# Side-chain replacements in a nanobody against a C-type lectin domain protein

The target was a C-type lectin domain-containing protein from the fish group Percomorphaceae.

Target sequence: QNFYRWKKYMMEALVCLSLLQTGVSLDLRCSGPDWYEFADFCYKPFQDKKTWHDAQTACRNLGADLVSIHNQEEEDFLSLYSKGTSKWIGLKRNPTEGGYSWSDGTPVSHTNWGYGEPNDHEGREECVEMVSSTNGTFSWWNDLNCDAHQDWICRITKGKNPILPPVPPSPVPGK

Starting nanobody: QVQLQESGGGLVQAGGSLRLSCAASGNDFKYYKYGWYRQAPGKEREFVAAIRWNGGTRYADSVKGRFTISRDNAKNTVYLQMNSLKPEDTAVYYCASRAGAYWGQGTQVTVSS

The two are predicted to dock like this:
Amino acid sequence: QNFYRWKKYMMEALVCLSLLQTGVSLDLRCSGPDWYEFADFCYKPFQDKKTWHDAQTACRNLGADLVSIHNQEEEDFLSLYSKGTSKWIGLKRNPTEGGYSWSDGTPVSHTNWGYGEPNDHEGREECVEMVSSTNGTFSWWNDLNCDAHQDWICRITKGKNPILPPVPPSPVPGK
Amino acid sequence: QVQLQESGGGLVQAGGSLRLSCAASGNDFKYYKYGWYRQAPGKEREFVAAIRWNGGTRYADSVKGRFTISRDNAKNTVYLQMNSLKPEDTAVYYCASRAGAYWGQGTQVTVSS
Repeated sequence: QNFYRWKKYMMEALVCLSLLQTGVSLDLRCSGPDWYEFADFCYKPFQDKKTWHDAQTACRNLGADLVSIHNQEEEDFLSLYSKGTSKWIGLKRNPTEGGYSWSDGTPVSHTNWGYGEPNDHEGREECVEMVSSTNGTFSWWNDLNCDAHQDWICRITKGKNPILPPVPPSPVPGK
Repeated sequence: QVQLQESGGGLVQAGGSLRLSCAASGNDFKYYKYGWYRQAPGKEREFVAAIRWNGGTRYADSVKGRFTISRDNAKNTVYLQMNSLKPEDTAVYYCASRAGAYWGQGTQVTVSS
């Protein structure tokens, strides 16, 4: 246990020193607590359970969007952060336009629909969760009522700092 | 954590009827879709019927017109009414939700010729 902690601290220190020596800006990394780096993006899982639309708003208030998923490697990465849970992802069926689209406007090119999914009924709003296996090694997508309350994942481009929530003030009388 | 419990299976003569029930735990039942699947000995599990949160239904071709899926959101229960049963309907019937994330233990249906 102490060997792994010492090795981890040493690796983190060496990486930090190397970045400072090379002049690489830390702004190109994921900033803020629990923003995880994968490829060109930073991802943050949330566990406060919201409807899909409230989760989308929460991500957008941070300068992010609900996560989009574009290949199996990205899927596998996100599944590991969701172990045994479900997370809202940014996919939604628009009742007026039909079809599924990503909240962030990126093209739908990768899909990972679970058993018997999706149901292509026109004119209905449907939102999508990623269901992750207990150990996080597999995931699949399920559509459901957008008013369900789920955890969610935000995504932001690397190099854009998320809007950090303000530090809570000391208790203010009468607020 | 969703728990699914099937009931209502049994032995029935060909041409007879059975109604299966699937009780689901939790307060969020009304937001999800549910499905019935079946597995005969030595065969792969196959789709039977599904029902969405808004009542929309889907059926396997082999059961259309004979089976009816329904739900009661007040009782957190999904039903499968099976009419005009045939020996080839003999199987363990499973309730499932969330694209196969949760499965019940199954209930045996046996149709004698």

The site combined strands and loops, with acidic target residues such as E117, E126 and D143 alongside the nonpolar side chains of W140 and L144. Numbering is sequential along each chain and follows no antibody scheme.

All structures and binding outcomes were computed rather than measured. Each design was made from, and compared with, the best so far, called the incumbent.

## Design 1: G56H and A99N

The predicted effect of G56H with A99N on binding was favorable, and both were kept. In CDR2, G56 had only grazed target H121, whereas histidine reached far enough to hydrogen-bond with target D120. In CDR3, N99 retained alanine's contacts with target E117 and W140 but lost those with G114 and N142. Neither replacement could be credited alone.

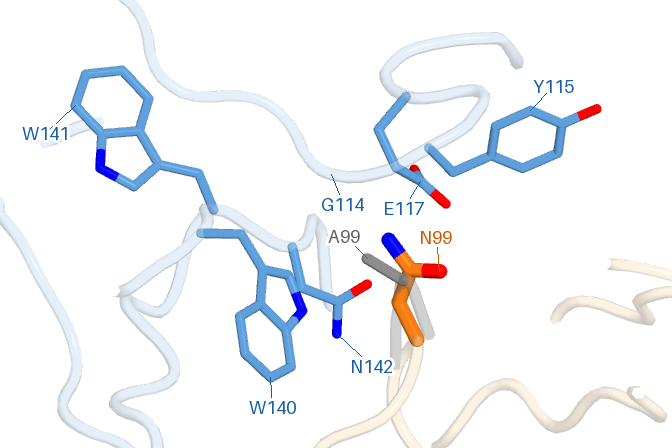
A99N near target E117, W140 and N142, with the old side chain gray, the new one orange and target residues blue. The close-ups each come from a single predicted structure, whose polar contacts are dashed; the discussion ignores those that don't recur across predictions.

## Design 2: Y32F and R52L

Predicted binding after Y32F and R52L was greatly reduced, so the incumbent stayed. Y32 in CDR1 had rested against target L144 and A148, while R52 in CDR2 had formed salt bridges with target D120, E126 and D143. The variant could not be placed reliably, perhaps because leucine offered this acidic patch no charge, although tyrosine's hydroxyl was also gone.

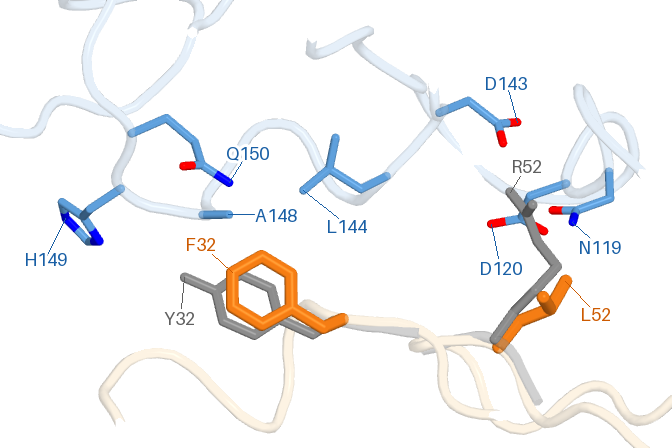
R52L and Y32F near target D120, D143, L144 and A148.

## Design 3: R52Y, W53F and R58K

Applied together in CDR2, R52Y, W53F and R58K were predicted to be highly detrimental and were dropped. No trustworthy complex emerged. Besides removing R52's charge, they shrank W53, which had covered target E126, D143, L144 and N145. R58 had only brushed target G116 and N119.

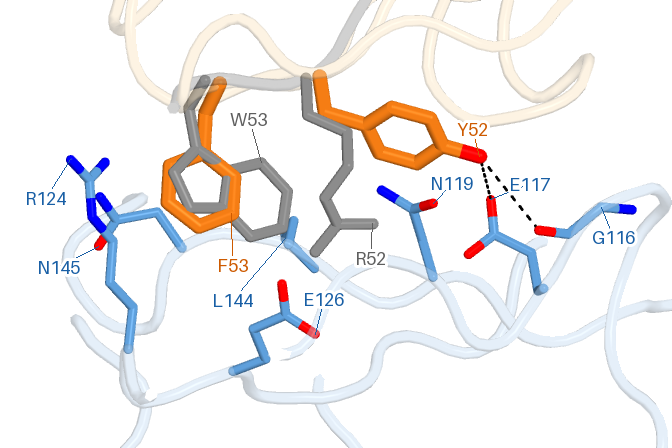
R52Y and W53F near target E126, L144 and N145.

## Design 4: R52V and N99L

The computed effect of R52V with N99L was strongly unfavorable, and neither was kept. The binding geometry was uncertain, but valine could not supply arginine's salt bridges, and leucine put a hydrocarbon where N99 had met the target's charged E117.

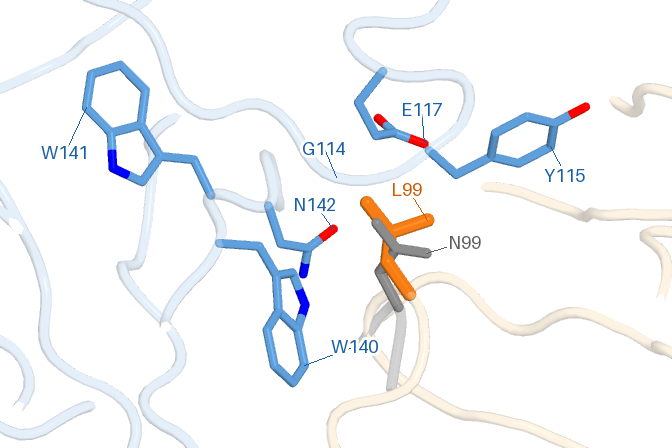
N99L near target E117 and W140.

## Design 5: D28N

Modelled binding after D28N fell sharply, leaving the incumbent in place. D28 in CDR1 had hydrogen-bonded to the side chain and backbone of target H149. Asparagine is similar in shape but neutral, so charge may have mattered in this setting, though there was no dependable structure to show it.

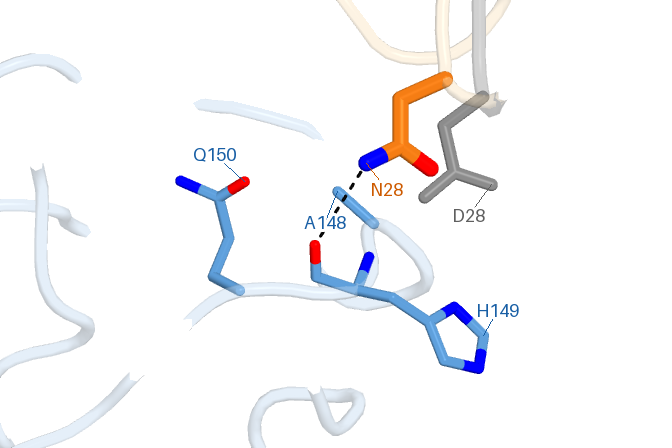
D28N near target A148, H149 and Q150.

## Design 6: Y31R and R52L

Y31R with R52L was predicted to be very harmful to binding and was discarded. The binder's placement was unresolved. The pair removed both the CDR1 ring lying against target N145, D147 and A148 and the charge at position 52, and a new arginine at 31 evidently did not compensate.

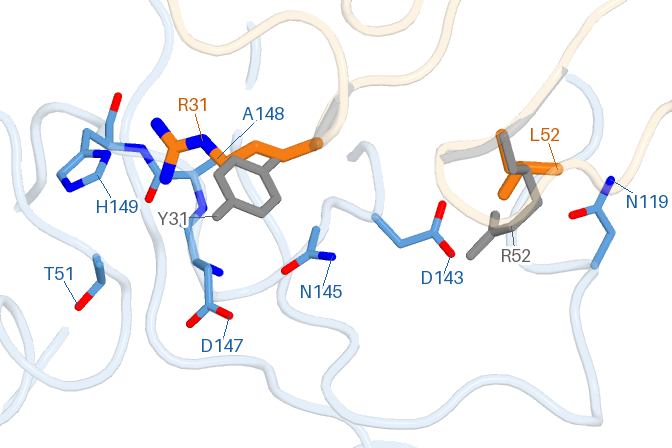
Y31R and R52L, laid onto the earlier design's pose, near target D143, N145 and D147.

## Design 7: R52E and G100Y

The predicted effect of R52E with G100Y was strongly unfavorable, so the incumbent stood. With no reliable complex, the cause could only be inferred. Glutamate may have repelled R52's acidic partners, or tyrosine may have crowded CDR3 where G100 had skimmed target W140.

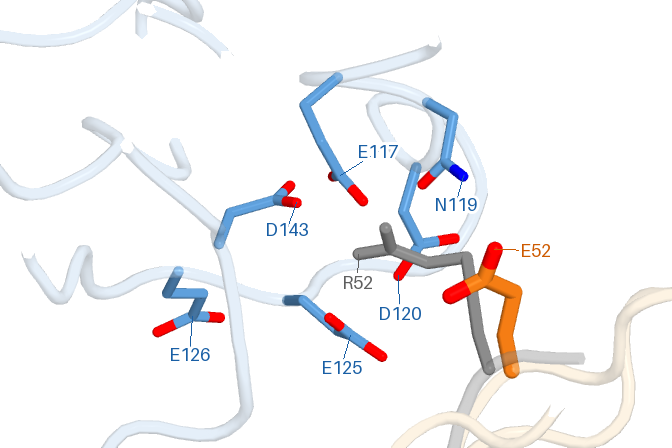
R52E near target D120, E126 and D143.

## Design 8: N99A, G100M and A101F

Predicted binding after N99A, G100M and A101F improved, making this CDR3 variant the incumbent. The restored A99 used its backbone to hydrogen-bond with target Y115 and N142 instead of W140. M100 laid a flexible nonpolar chain against target Y115, and F101 extended alanine's contact with target V131 to S132, S133, F138 and W140. Elsewhere, binder Y32 gained hydrogen bonds to target E129 and Q150, while D28 lost its bonds to target H149. The gain could not be assigned to one replacement.

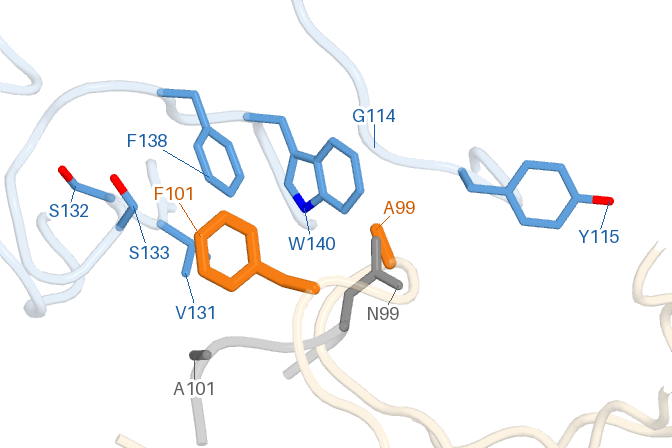
N99A and A101F near target Y115, V131, F138 and W140.

## Design 9: Y32F and A99D

Applied to this incumbent, Y32F and A99D were predicted to be severely detrimental and were rejected. No convincing arrangement was found. Phenylalanine lacked the hydroxyl for Y32's bonds to target E129 and Q150, while aspartate added negative charge where A99 had nestled against target G114 and N142. Either could have been responsible.

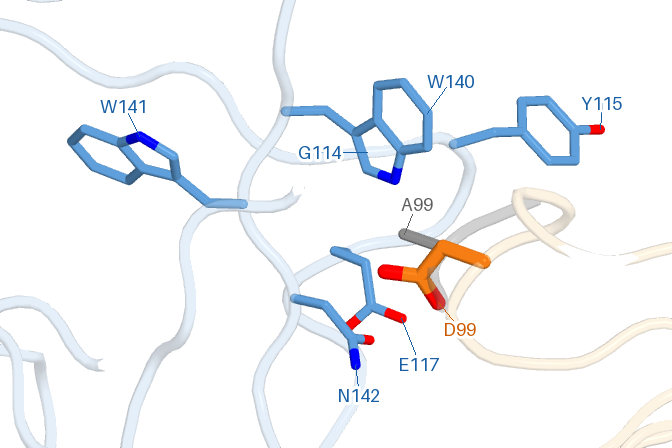
A99D near target G114, E117 and N142.

## Design 10: N54S and F101G

The computed effect of N54S with F101G was favorable, and both were carried forward. In CDR2, N54 had scarcely reached target E122 and R124, whereas serine hydrogen-bonded to E122. Binder R52 and R58 gained salt bridges to target E122 and D120, respectively. Glycine gave up nearly all of F101's packing, suggesting that the added polar contacts outweighed that loss.

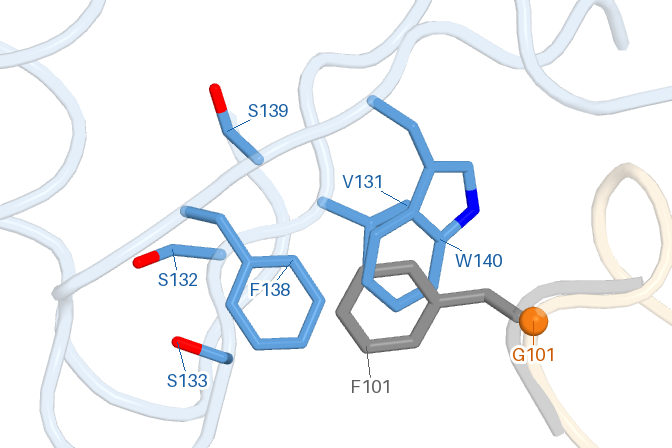
F101G near target V131, F138 and W140.

## Design 11: W53N

Modelled binding after W53N was much reduced, so tryptophan stayed. Its broad ring had spanned target E126, D143, L144 and N145. The variant had no well-defined placement, plausibly because a small amide could not cover that surface.

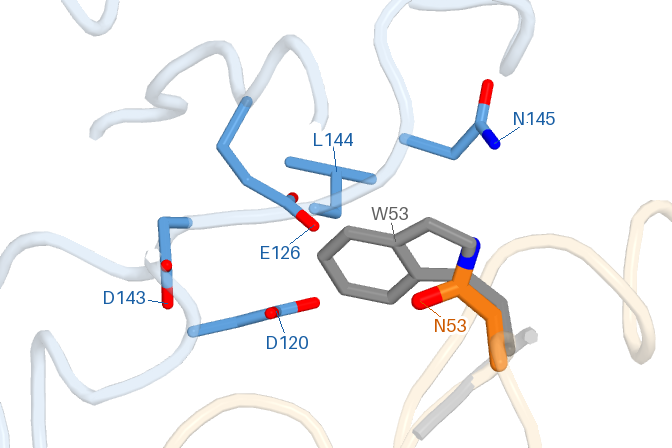
W53N near target E126, D143, L144 and N145.

## Design 12: D28N

Applied to the current incumbent, D28N was predicted to be beneficial and was adopted. By now D28 made only glancing contact with target H149. Asparagine packed against target A148 and hydrogen-bonded to Q150 and the H149 backbone. Unlike in design 5, aspartate had no hydrogen bonds to the target to lose, which may explain the opposite outcome.

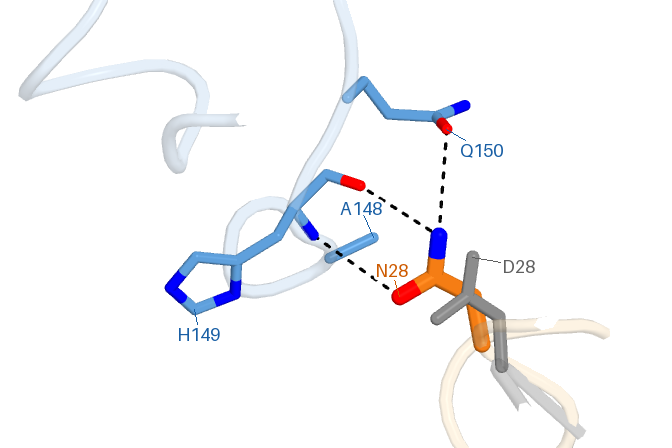
D28N beside target A148, H149 and Q150.

## Design 13: R58K, R98L and A99G

The predicted effect of R58K, R98L and A99G was strongly unfavorable, and all were dropped. K58 lay against target P118, losing arginine's salt bridge to target D120 despite carrying the same charge. In CDR3, L98 lost the hydrogen bonds to target S86 and W140, and G99 lost alanine's packing against target G114, E117 and N142. These losses probably added up.

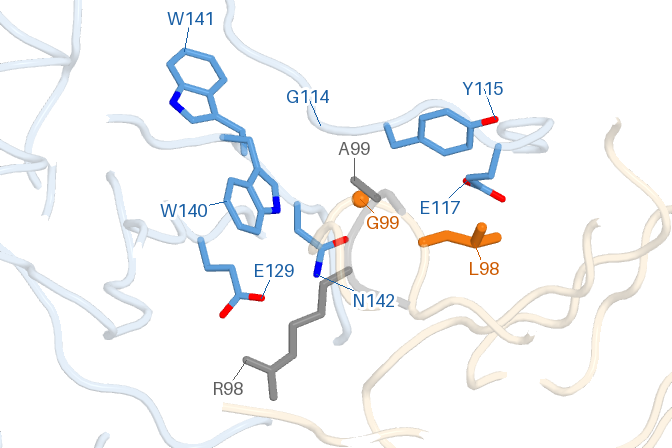
A99G and R98L near target Y115, E117, W140 and N142.

## Design 14: A99F

Computed binding after A99F was reduced, so alanine remained. Phenylalanine leaned on target W141 and N142, but this position's backbone hydrogen bonds to target Y115 and N142 disappeared, as did binder R98's bond to target S86. The bulky ring probably shifted the loop.

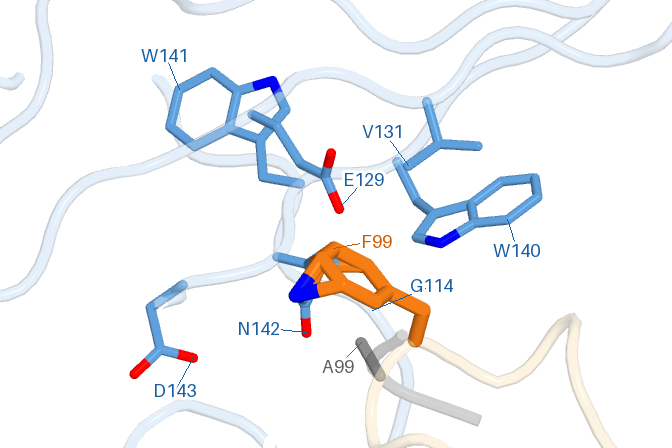
A99F near target G114, W141 and N142.

## Design 15: H56R and Y102F

Together, H56R and Y102F were predicted to benefit binding, and this design became the incumbent. Position 56 still touched target E122, and position 102 in CDR3 still lay against target V131 and W140, so the contacts did not explain the gain. Arginine may have suited the acidic surroundings, or phenylalanine the nonpolar ones.

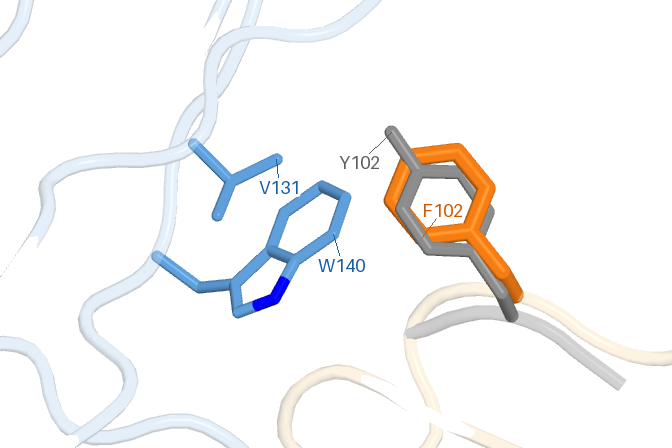
Y102F near target V131 and W140.

## Design 16: N28D and A99N

The modelled effect of N28D with A99N was unfavorable, and neither was kept. D28 lost asparagine's packing against target A148 and its bond to the H149 backbone. N99 retained alanine's backbone bonds and added a hydrogen bond to the backbone of target W141. Together with design 12, this pointed toward position 28 without isolating it.

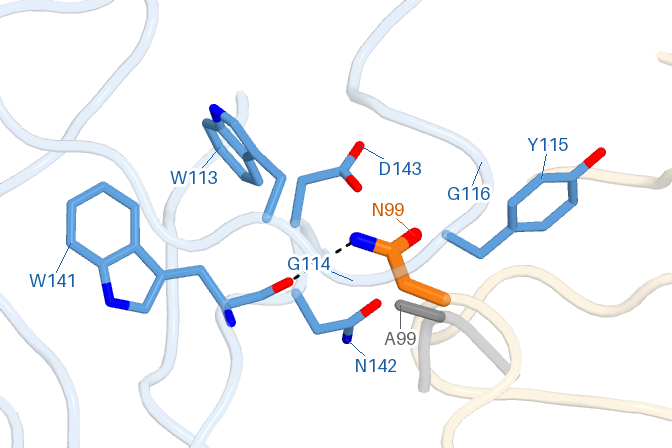
A99N near target Y115, W141 and N142.

## Design 17: N28S and F102W

Predicted binding after N28S and F102W dropped steeply, and the incumbent stayed. Neither new residue held a consistent contact, whereas N28 had engaged target A148 and H149, and F102 target V131 and W140. Serine may have been too short, or tryptophan too large.

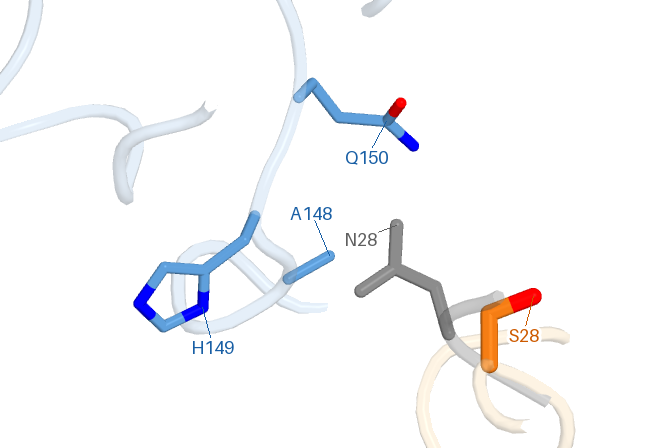
N28S near target A148, H149 and Q150.

## The resulting nanobody

Design 15 was the best overall, with a confidently modelled interface and far better predicted binding than the start. It carried D28N, N54S, G56R, G100M, A101G and Y102F.

Final sequence: QVQLQESGGGLVQAGGSLRLSCAASGNNFKYYKYGWYRQAPGKEREFVAAIRWSGRTRYADSVKGRFTISRDNAKNTVYLQMNSLKPEDTAVYYCASRAMGFWGQGTQVTVSS

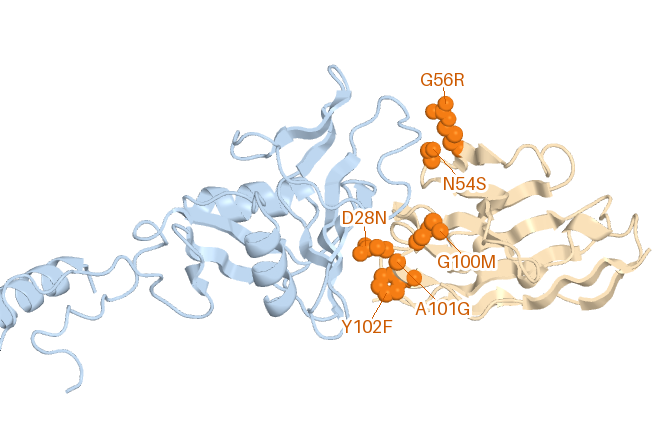
The final complex, with the target pale blue, the binder pale orange and side chains that differ from the start as orange spheres.

## What this target wants from a binder

The predictions favored positive charge and hydrogen-bond donors facing the target's acids: binder K33 at target E117 and D143, R52 at E122 and E126, and S54 and R56 at E122. They also favored broad packing, with binder W53 over target L144 and its neighbors, Y31 along N145, D147 and A148, M100 on Y115, and F102 on V131 and W140.

Hydrogen bonds completed the interface, from binder Y32 to target E129 and Q150, R98 to S86 and W140, and the backbone of a small A99 to Y115 and N142. Asparagine was preferred at binder position 28 only after aspartate had lost its bonds there.

The predictions argued most directly against a small polar residue at binder position 53 and a bulky ring at 99. Every design that replaced binder R52, Y32 or R98 also fared far worse, though always with other replacements present.